Side-chain preferences of an antibody Fv modelled against the flagellar protein FlbD

The target was the flagellar protein FlbD from Lachnospiraceae, or possibly one domain of it. The binding site lay across its strands and adjoining loops and extended onto a helical surface.

Target sequence: MVILTKLNDQRIVINEDQVECIDLIPESKVIMMNGRFHVVKETPEEIIQKTIEYKGAISGIRTNKVSIEA

Starting antibody Fv: VH: EVQLVESGGGLVQPGGSLRLSCAASGFTFSIHVMNWVRQAPGKGLEWVGEIMNKVNKYTTHYAESVKGRFTISRDDSKNSLYLQMNSLKTEDTAVYYCARDDFVRLNELYFVTYLDPWGQGTTVTVSS VL: DIVMTQTPLSLSVTPGQPASISCKSSQSVLDGEGYNFLNWVLQKPGQSPQRLIYEASKRFSGVPDRFSGSGSGTDFTLKISRVEAEDVGVYYCMQHLIRITFGQGTKLEIK

Structure prediction before any mutation:
């Protein structure tokens, strides 16, 4: 998961595997696989770097379950 | 077991300084945003500030009540979060908690965050 | 700053009776995707805060189904359908749309 910052400083947390593309106009427009989009402060290079660093941080260990059990 | 343990609280005079620590264990500390939250005696919770993870360049944000006086830092190699408090005032008297901003999946595309766990807290008393 | 206002600030309830806590925000905490950035936390006597409700209405695992959250935008409610002794403590709403702010807290007591 990747944390991005909208122009109003609102934070979004996305599944990076569900990003379809990133448009540059002039800010980054992150288009999700469902057709929704977000205009963010991060550059495309920063978004890619965040994705690489996240995947690197979890690749040497098993991914924990995100569900919470009673 | 996911744990956060605060330390470094104590009695300090107005205008003084104090450094709090938070030791983390049982999770990948480096990917989480970390927070300080305080609670004055008999009062409610007040957010103090946050420090983001390495991928977000360790950016910090602060409540207006502490901006310019408090500094949040972290050392991912030691799984540790810090709060440097300078120019302390009597109104800074509180229990200080560290809290992890954890991720909860909403659907295939999005997560939200929430504060869990919290440490046990460390008490700061600012008094003449 | 988004100000969170809770009512009532104190609530005394007979065991087995319902409780209702209101939380109002000074600005909408509904994002453009339709998610409410509104959480409820519980601080039991002598303890650190613990998780309860996320995204206005979603219970964490281990939270009894007698707890329900509702509302959207600026007006939110936490309900306990039948209060039990273990439910005593201070309930806080909090927003995390832009930074973090808490409501004042609602102290729930058994009478």
């Amino acid at each position: 998961m990747v944390i991005l910052t909208k122009l109003n400083d609102q934070r979004i947390v996305i599944n990076e595997d569900q990003v379809e593309c990133i448009d540059l106009i002039p800010e980054s427009k992150v288009i999700m696989m469902n057709g929704r989009f977000h205009v963010v402060k991060e550059t495309p290079e920063e978004i890619i770097q965040k994705t690489i660093e996240y995947k690197g941080a979890i690749s040497g260990i098993r991914t924990n379950k995100v569900s919470i059990e009673a | 077991e996911v744990q956060l343990v605060e330390s470094g609280g104590g009695l300090v005079q107005p205008g003084g300084s104090l450094r709090l620590s938070c030791a983390a264990s049982g999770f990948t500390f480096s990917i989480h945003v970390m927070n300080w939250v305080r609670q004055a005696p008999g009062k409610g919770l007040e957010w103090v500030g946050e420090i983001m993870n390495k991928v977000n360049k360790y950016t910090t944000h602060y409540a207006e009540s502490v901006k310019g006086r408090f500094t949040i830092s972290r050392d991912d190699s030691k799984n540790s979060l810090y709060l440097q408090m300078n120019s302390l005032k009597t109104e800074d008297t509180a229990v200080y908690y560290c809290a992890r901003d954890d991720f909860v999946r909403l659907n295939e595309l999005y997560f939200v965050t929430y504060l869990d766990p919290w440490g046990q807290g460390t008490t700061v008393t600012v008094s003449s | 700053d988004i100000v969170m206002t809770q009512t009532p600030l104190s609530l005394s309830v007979t065991p087995g009776q319902p409780a209702s806590i209101s939380c109002k925000s000074s600005q909408s905490v509904l994002d453009g995707e339709g998610y409410n950035f509104l959480n409820w936390v519980l601080q039991k006597p002598g303890q650190s805060p613990q998780r309860l409700i996320y995204e206005a209405s979603k219970r964490f695992s281990g939270v009894p189904d007698r707890f329900s959250g509702s509302g959207s935008g600026t007006d939110f409610t936490l309900k306990i359908s039948r209060v039990e002794a273990e439910d005593v403590g201070v309930y806080y709403c909090m927003q995390h749309l832009i930074r973090i702010t808490f409501g004042q807290g609602t102290k729930l007591e058994i009478k």

Residues were numbered sequentially along each chain, not by an antibody convention. All structures and binding effects described here were computed rather than measured and, however plausible, remain predictions.

In the starting model, CDR-H3 of VH lay against target V13 to N15, while CDR-H2 reached R11 and the helical residues E46, K50 and E53. VL met the target around Q10, R36 and H38. Each variant was made from, and compared with, the best design so far, called the working design.

1. For G to D at VL position 32, the model returned essentially unaltered binding. This CDR-L1 glycine had only grazed target R36, whereas aspartate formed a salt bridge with target K6. The new charge pair may have done little more than repay the cost of displacing water, and the change was not kept.

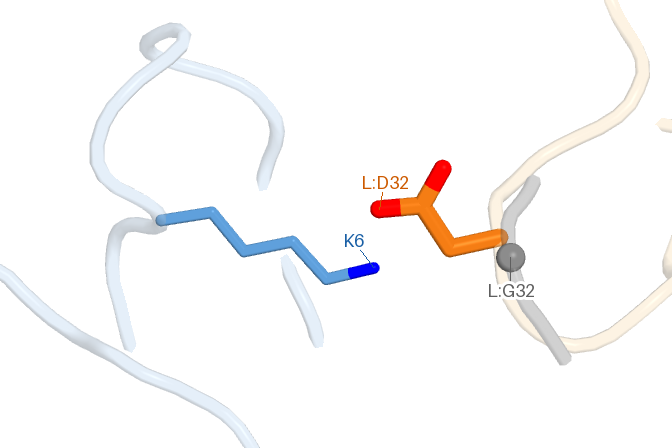
G to D at VL position 32 beside target K6, with the old side chain in gray, the new in orange and target residues in blue. The close-ups each come from a single predicted structure, whose polar contacts are dashed; only those that persist from model to model count as bonds in the text.

2. The variant with F to L at VH position 111 was compared with the working design, and its predicted binding was judged worse. The CDR-H3 phenylalanine had rested against target M1, V13, I14 and N15, with a backbone-to-backbone hydrogen bond to V13. Leucine gave no reliable model of the complex, suggesting that hydrophobicity alone could not replace the broad, flat ring.

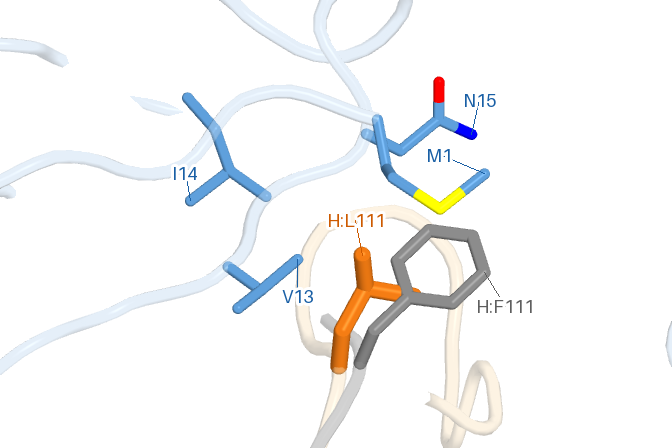
F to L at VH position 111, superposed on the earlier pose, with target M1, V13, I14 and N15.

3. With E to D at VH position 108, the Fv was predicted to be a practically unchanged partner. Both residues hydrogen-bonded to target N15 through the CDR-H3 backbone, which probably explained why shortening the side chain mattered little. Glutamate was retained.

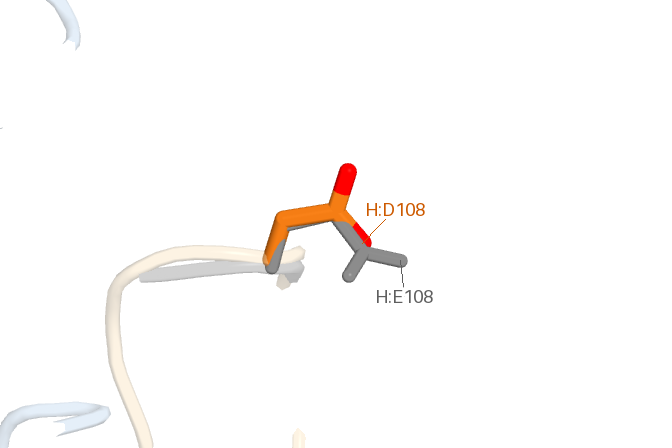
E to D at VH position 108, with no target residue near enough to be drawn.

4. Modelling M to R at VH position 52 together with L to D at VH position 109 indicated impaired binding. VH M52 had lain against target R11, and VH L109 against target Q18, M32 and N34. The variant could not be placed with confidence. Repulsion between the new arginine and R11 was plausible, but the effects of the two changes were not separated.

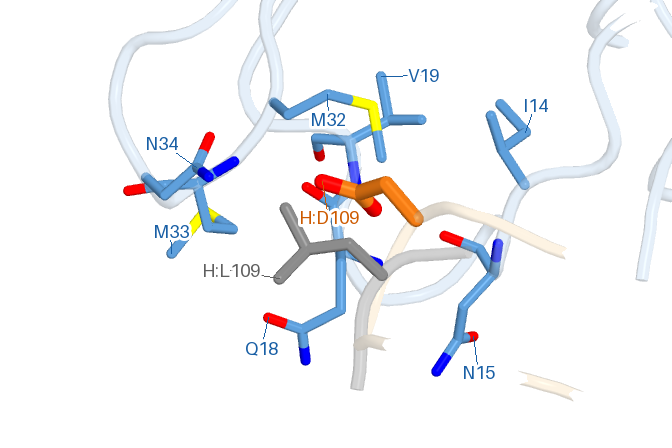
L to D at VH position 109, superposed on the earlier pose, with target residues including N15, Q18, M32 and N34.

5. The variant with F to E at VL position 37 was judged about equivalent in predicted binding. The CDR-L1 ring had only brushed target Q10 and R11, and glutamate made no lasting contact, despite the positive charge on R11. VL E33 gained a hydrogen bond to target H38 without evident benefit.

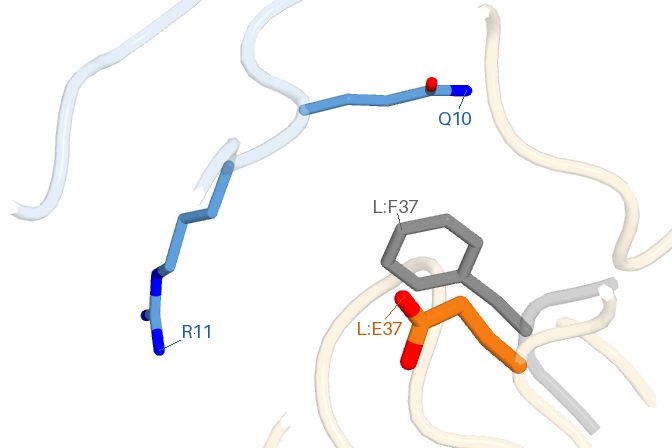
F to E at VL position 37 near target Q10 and R11.

6. Introducing F to S at VL position 37 was expected to leave the Fv about as tight a partner as before. Serine likewise made no persistent contact, and VL E33 again hydrogen-bonded to target H38. Tolerance of both an acid and a small polar residue suggested that the ring contributed little. Neither replacement was kept.

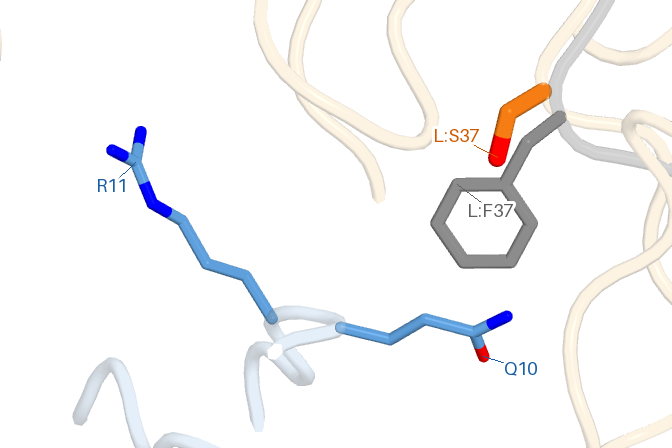
F to S at VL position 37 near target Q10 and R11.

7. For Y to L at VH position 110, the model indicated impaired binding. The CDR-H3 tyrosine had pressed against target I14 and H38 and hydrogen-bonded to the latter. Leucine, which yielded no dependable pose, offered neither an aromatic face nor a hydroxyl, and either loss could have mattered.

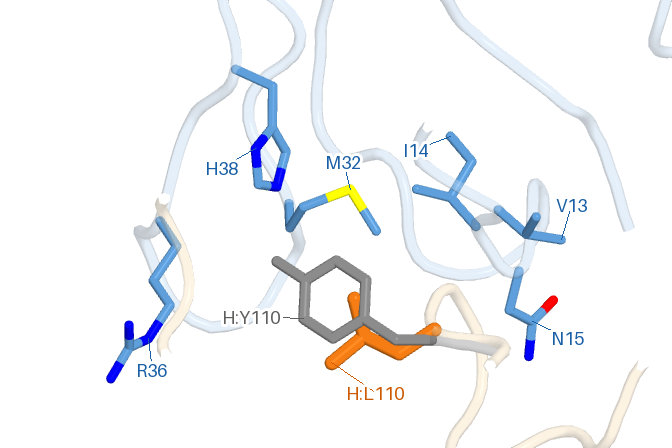
Y to L at VH position 110, superposed on the earlier pose, with target residues including I14, M32 and H38.

8. The variant combining G to Y at VL position 32 with L to Q at VL position 97 was judged worse in predicted binding. The glycine had skimmed target R36, and the CDR-L3 leucine had leaned on target Q10. Crowding by tyrosine or the loss of nonpolar packing might have been responsible, but the pose was uncertain and neither change was tried alone.

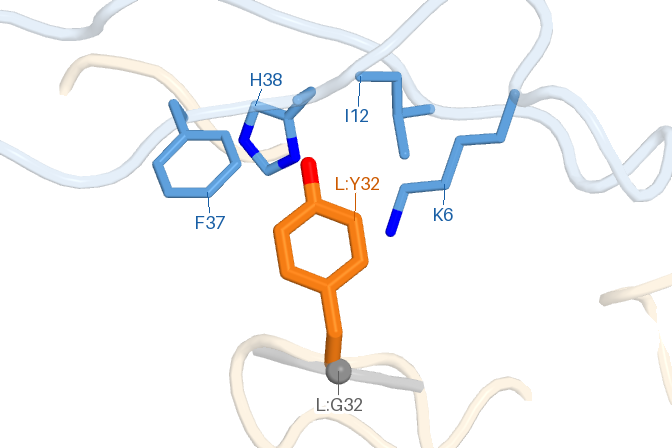
G to Y at VL position 32, superposed on the earlier pose, with target K6, I12, F37 and H38.

9. With F to H at VH position 111, the Fv was predicted to be a looser partner, and no clear binding mode emerged. Histidine preserved a ring, but a smaller and more polar one, which presumably suited target M1, V13 and I14 less well than phenylalanine had.

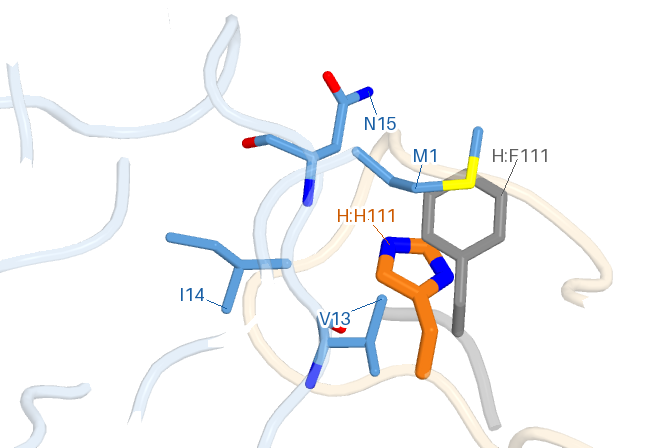
F to H at VH position 111, superposed on the earlier pose, with target M1, V13, I14 and N15.

10. Modelling S to H at VL position 61 left binding about the same. Neither residue at this CDR-L2 position engaged the target consistently, so the position appeared peripheral, and serine was retained.

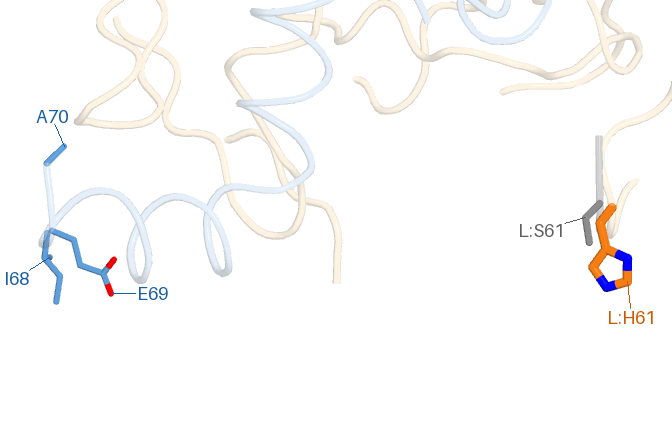
S to H at VL position 61 with target I68, E69 and A70.

11. The variant with Y to T at VH position 110 was set against the working design, and its computed binding was worse. Its placement was unreliable. Threonine kept a hydroxyl but was probably too short to reproduce tyrosine's contacts with target I14 and H38. Together with the leucine result, this pointed to a need for the ring's reach and surface.

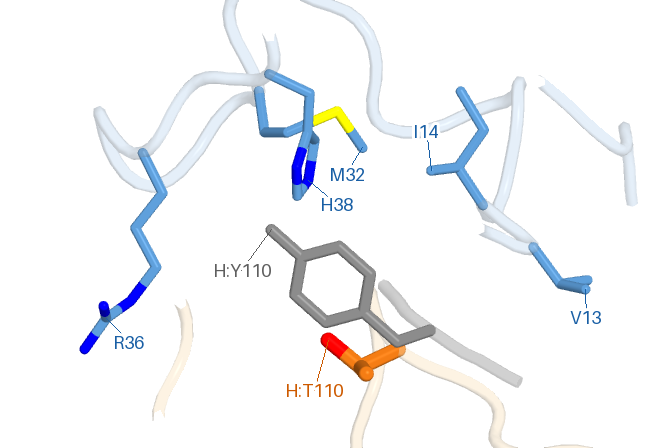
Y to T at VH position 110 with target V13, I14, M32, R36 and H38.

12. Introducing E to Y at VL position 33 was expected to make the Fv a looser partner. The CDR-L1 glutamate had formed a salt bridge with target R36 and rested against H38. No convincing complex was obtained with tyrosine, whose bulk and lack of charge may both have been ill suited to this basic patch.

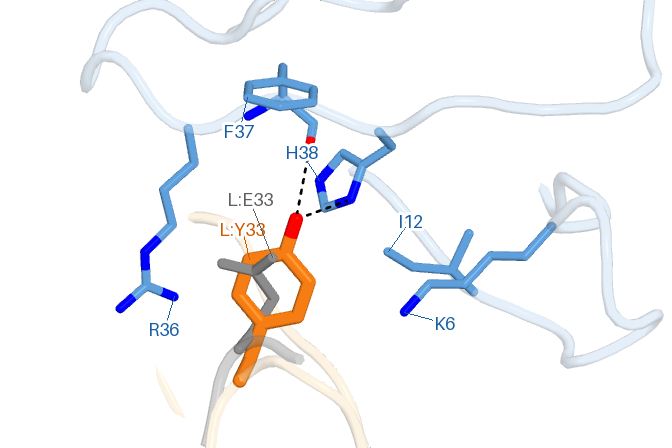
E to Y at VL position 33 with target residues including K6, R36 and H38.

13. For L to D at VH position 109 with E to D at VL position 33, the model returned roughly unaltered binding. VH D109 preserved the backbone bond to target N15 and the packing against Q18 and M32, while hydrogen-bonding to N34 and forming a salt bridge with R36. VL D33 paired with target K6 instead of R36, and VL D31 and Y35 gained hydrogen bonds to target Q10 and R36, respectively. The rearranged polar network seemed an even trade and was not kept. It also cast suspicion, short of proof, on the arginine in variant 4.

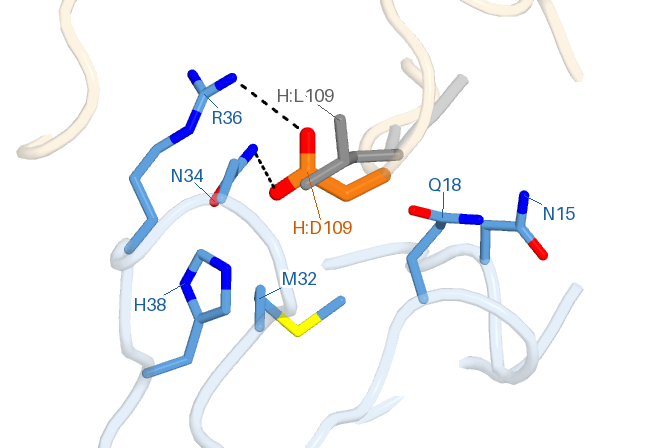
L to D at VH position 109 with target residues including Q18, M32, N34 and R36.

14. The variant with D to I at VH position 101 was judged worse in predicted binding and lacked a trustworthy pose. The aspartate's marginal contact with target R11 did not explain the loss, although a role in shaping CDR-H3 was possible.

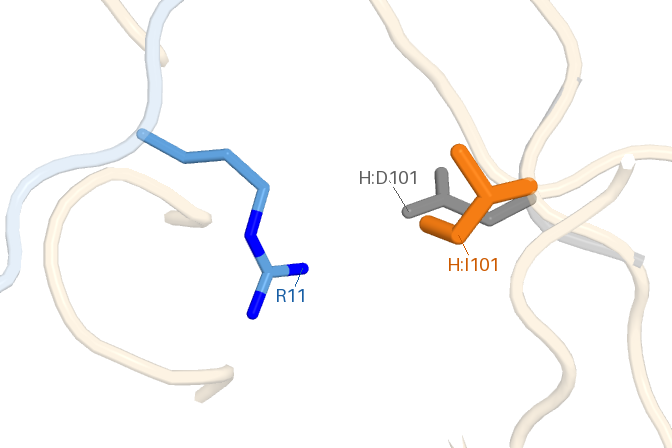
D to I at VH position 101, superposed on the earlier pose, with target R11.

15. With V to A at VH position 55, the Fv was predicted to be a tighter partner. Alanine preserved valine's packing against target K50 and E53 and added a backbone hydrogen bond to E53. Removing the branched side chain may have let CDR-H2 settle more comfortably against the helix. This variant became the working design.

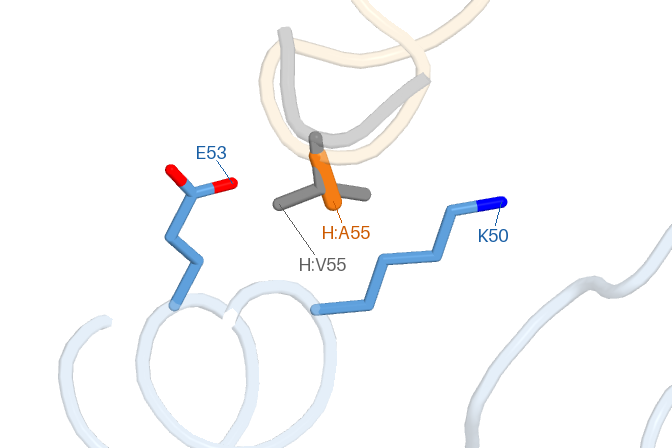
V to A at VH position 55 beside target K50 and E53.

16. Modelling F to R at VH position 103 together with F to Y at VH position 111 indicated severely impaired binding. Both phenylalanines had covered target M1 and V13, with VH F103 also reaching I3, and the variant had no well-defined pose. Bringing a charge and a hydroxyl onto this nonpolar surface was probably costly, though the share of each was unknown.

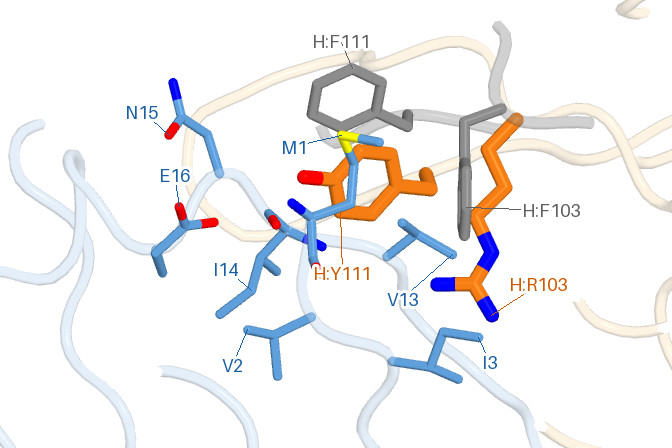
F to R at VH position 103 and F to Y at VH position 111, superposed on the earlier pose, with target residues including M1, I3 and V13.

17. The variant with L to Y at VH position 109 was judged better in predicted binding. Tyrosine maintained the backbone bond to target N15 and the contacts with Q18 and N34, but lay against M33 instead of M32. The longer, flatter side chain may have fitted this loop surface more closely. It was carried forward alongside VH A55.

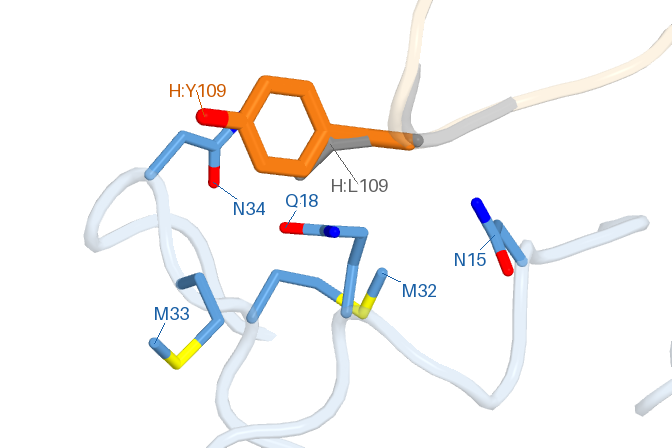
L to Y at VH position 109 with target N15, Q18, M32, M33 and N34.

18. Introducing G to D at VL position 32 and E to D at VL position 33 was expected to make the Fv a tighter partner. VL D32 only grazed target K6, much as glycine had, while VL D33 rested against target R36 without glutamate's salt bridge or H38 contact. These contacts did not explain the gain, although extra negative charge near a basic patch may have helped. Each change had appeared earlier in a variant with no clear effect, so neither could be credited alone. Both were kept.

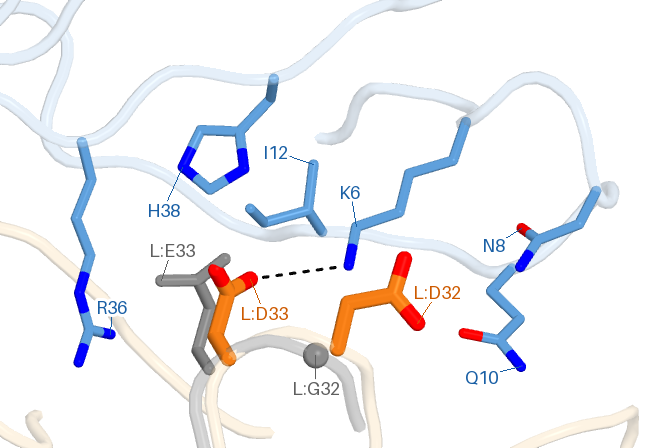
G to D at VL position 32 and E to D at VL position 33, with target residues including K6, R36 and H38.

The best design overall was variant 18, which carried VH A55 and Y109 with VL D32 and D33. Its predicted binding was far better than that of the starting Fv, and its interface was modelled with confidence.

Final sequence: VH: EVQLVESGGGLVQPGGSLRLSCAASGFTFSIHVMNWVRQAPGKGLEWVGEIMNKANKYTTHYAESVKGRFTISRDDSKNSLYLQMNSLKTEDTAVYYCARDDFVRLNEYYFVTYLDPWGQGTTVTVSS VL: DIVMTQTPLSLSVTPGQPASISCKSSQSVLDDDGYNFLNWVLQKPGQSPQRLIYEASKRFSGVPDRFSGSGSGTDFTLKISRVEAEDVGVYYCMQHLIRITFGQGTKLEIK

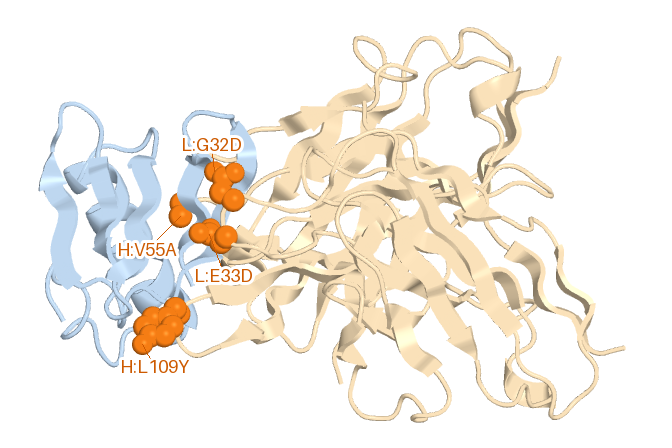
The whole final complex, with the target in pale blue, the binder in pale orange and side chains that differ from the start as orange spheres.

Taken together, the predictions favored an aromatic CDR-H3 whose backbone hydrogen-bonded to target V13 and N15. They preferred phenylalanine at VH 111, beside VH F103 on the nonpolar patch around target M1 and V13, tyrosine at VH 110 against target I14 and H38, and tyrosine at VH 109 against target Q18, M33 and N34. On the helix, the smaller alanine was preferred to valine at VH 55. Near target K6 and R36, the model favored paired aspartates at VL 32 and 33. Salt bridges from VH E50 to target R11 and from VH K57 to target E46 were present in the final model, but were never varied.

The predictions disfavored smaller or more polar residues at VH 111, leucine or threonine at VH 110, isoleucine at VH 101 and tyrosine at VL 33. Arginine at VH 52 or 103, tyrosine at VH 111 or VL 32, and glutamine at VL 97 were suspect only as members of paired changes. The replacements tried at VH 108, VL 37 and VL 61 made little difference, and an added salt bridge or hydrogen bond did not by itself ensure better predicted binding.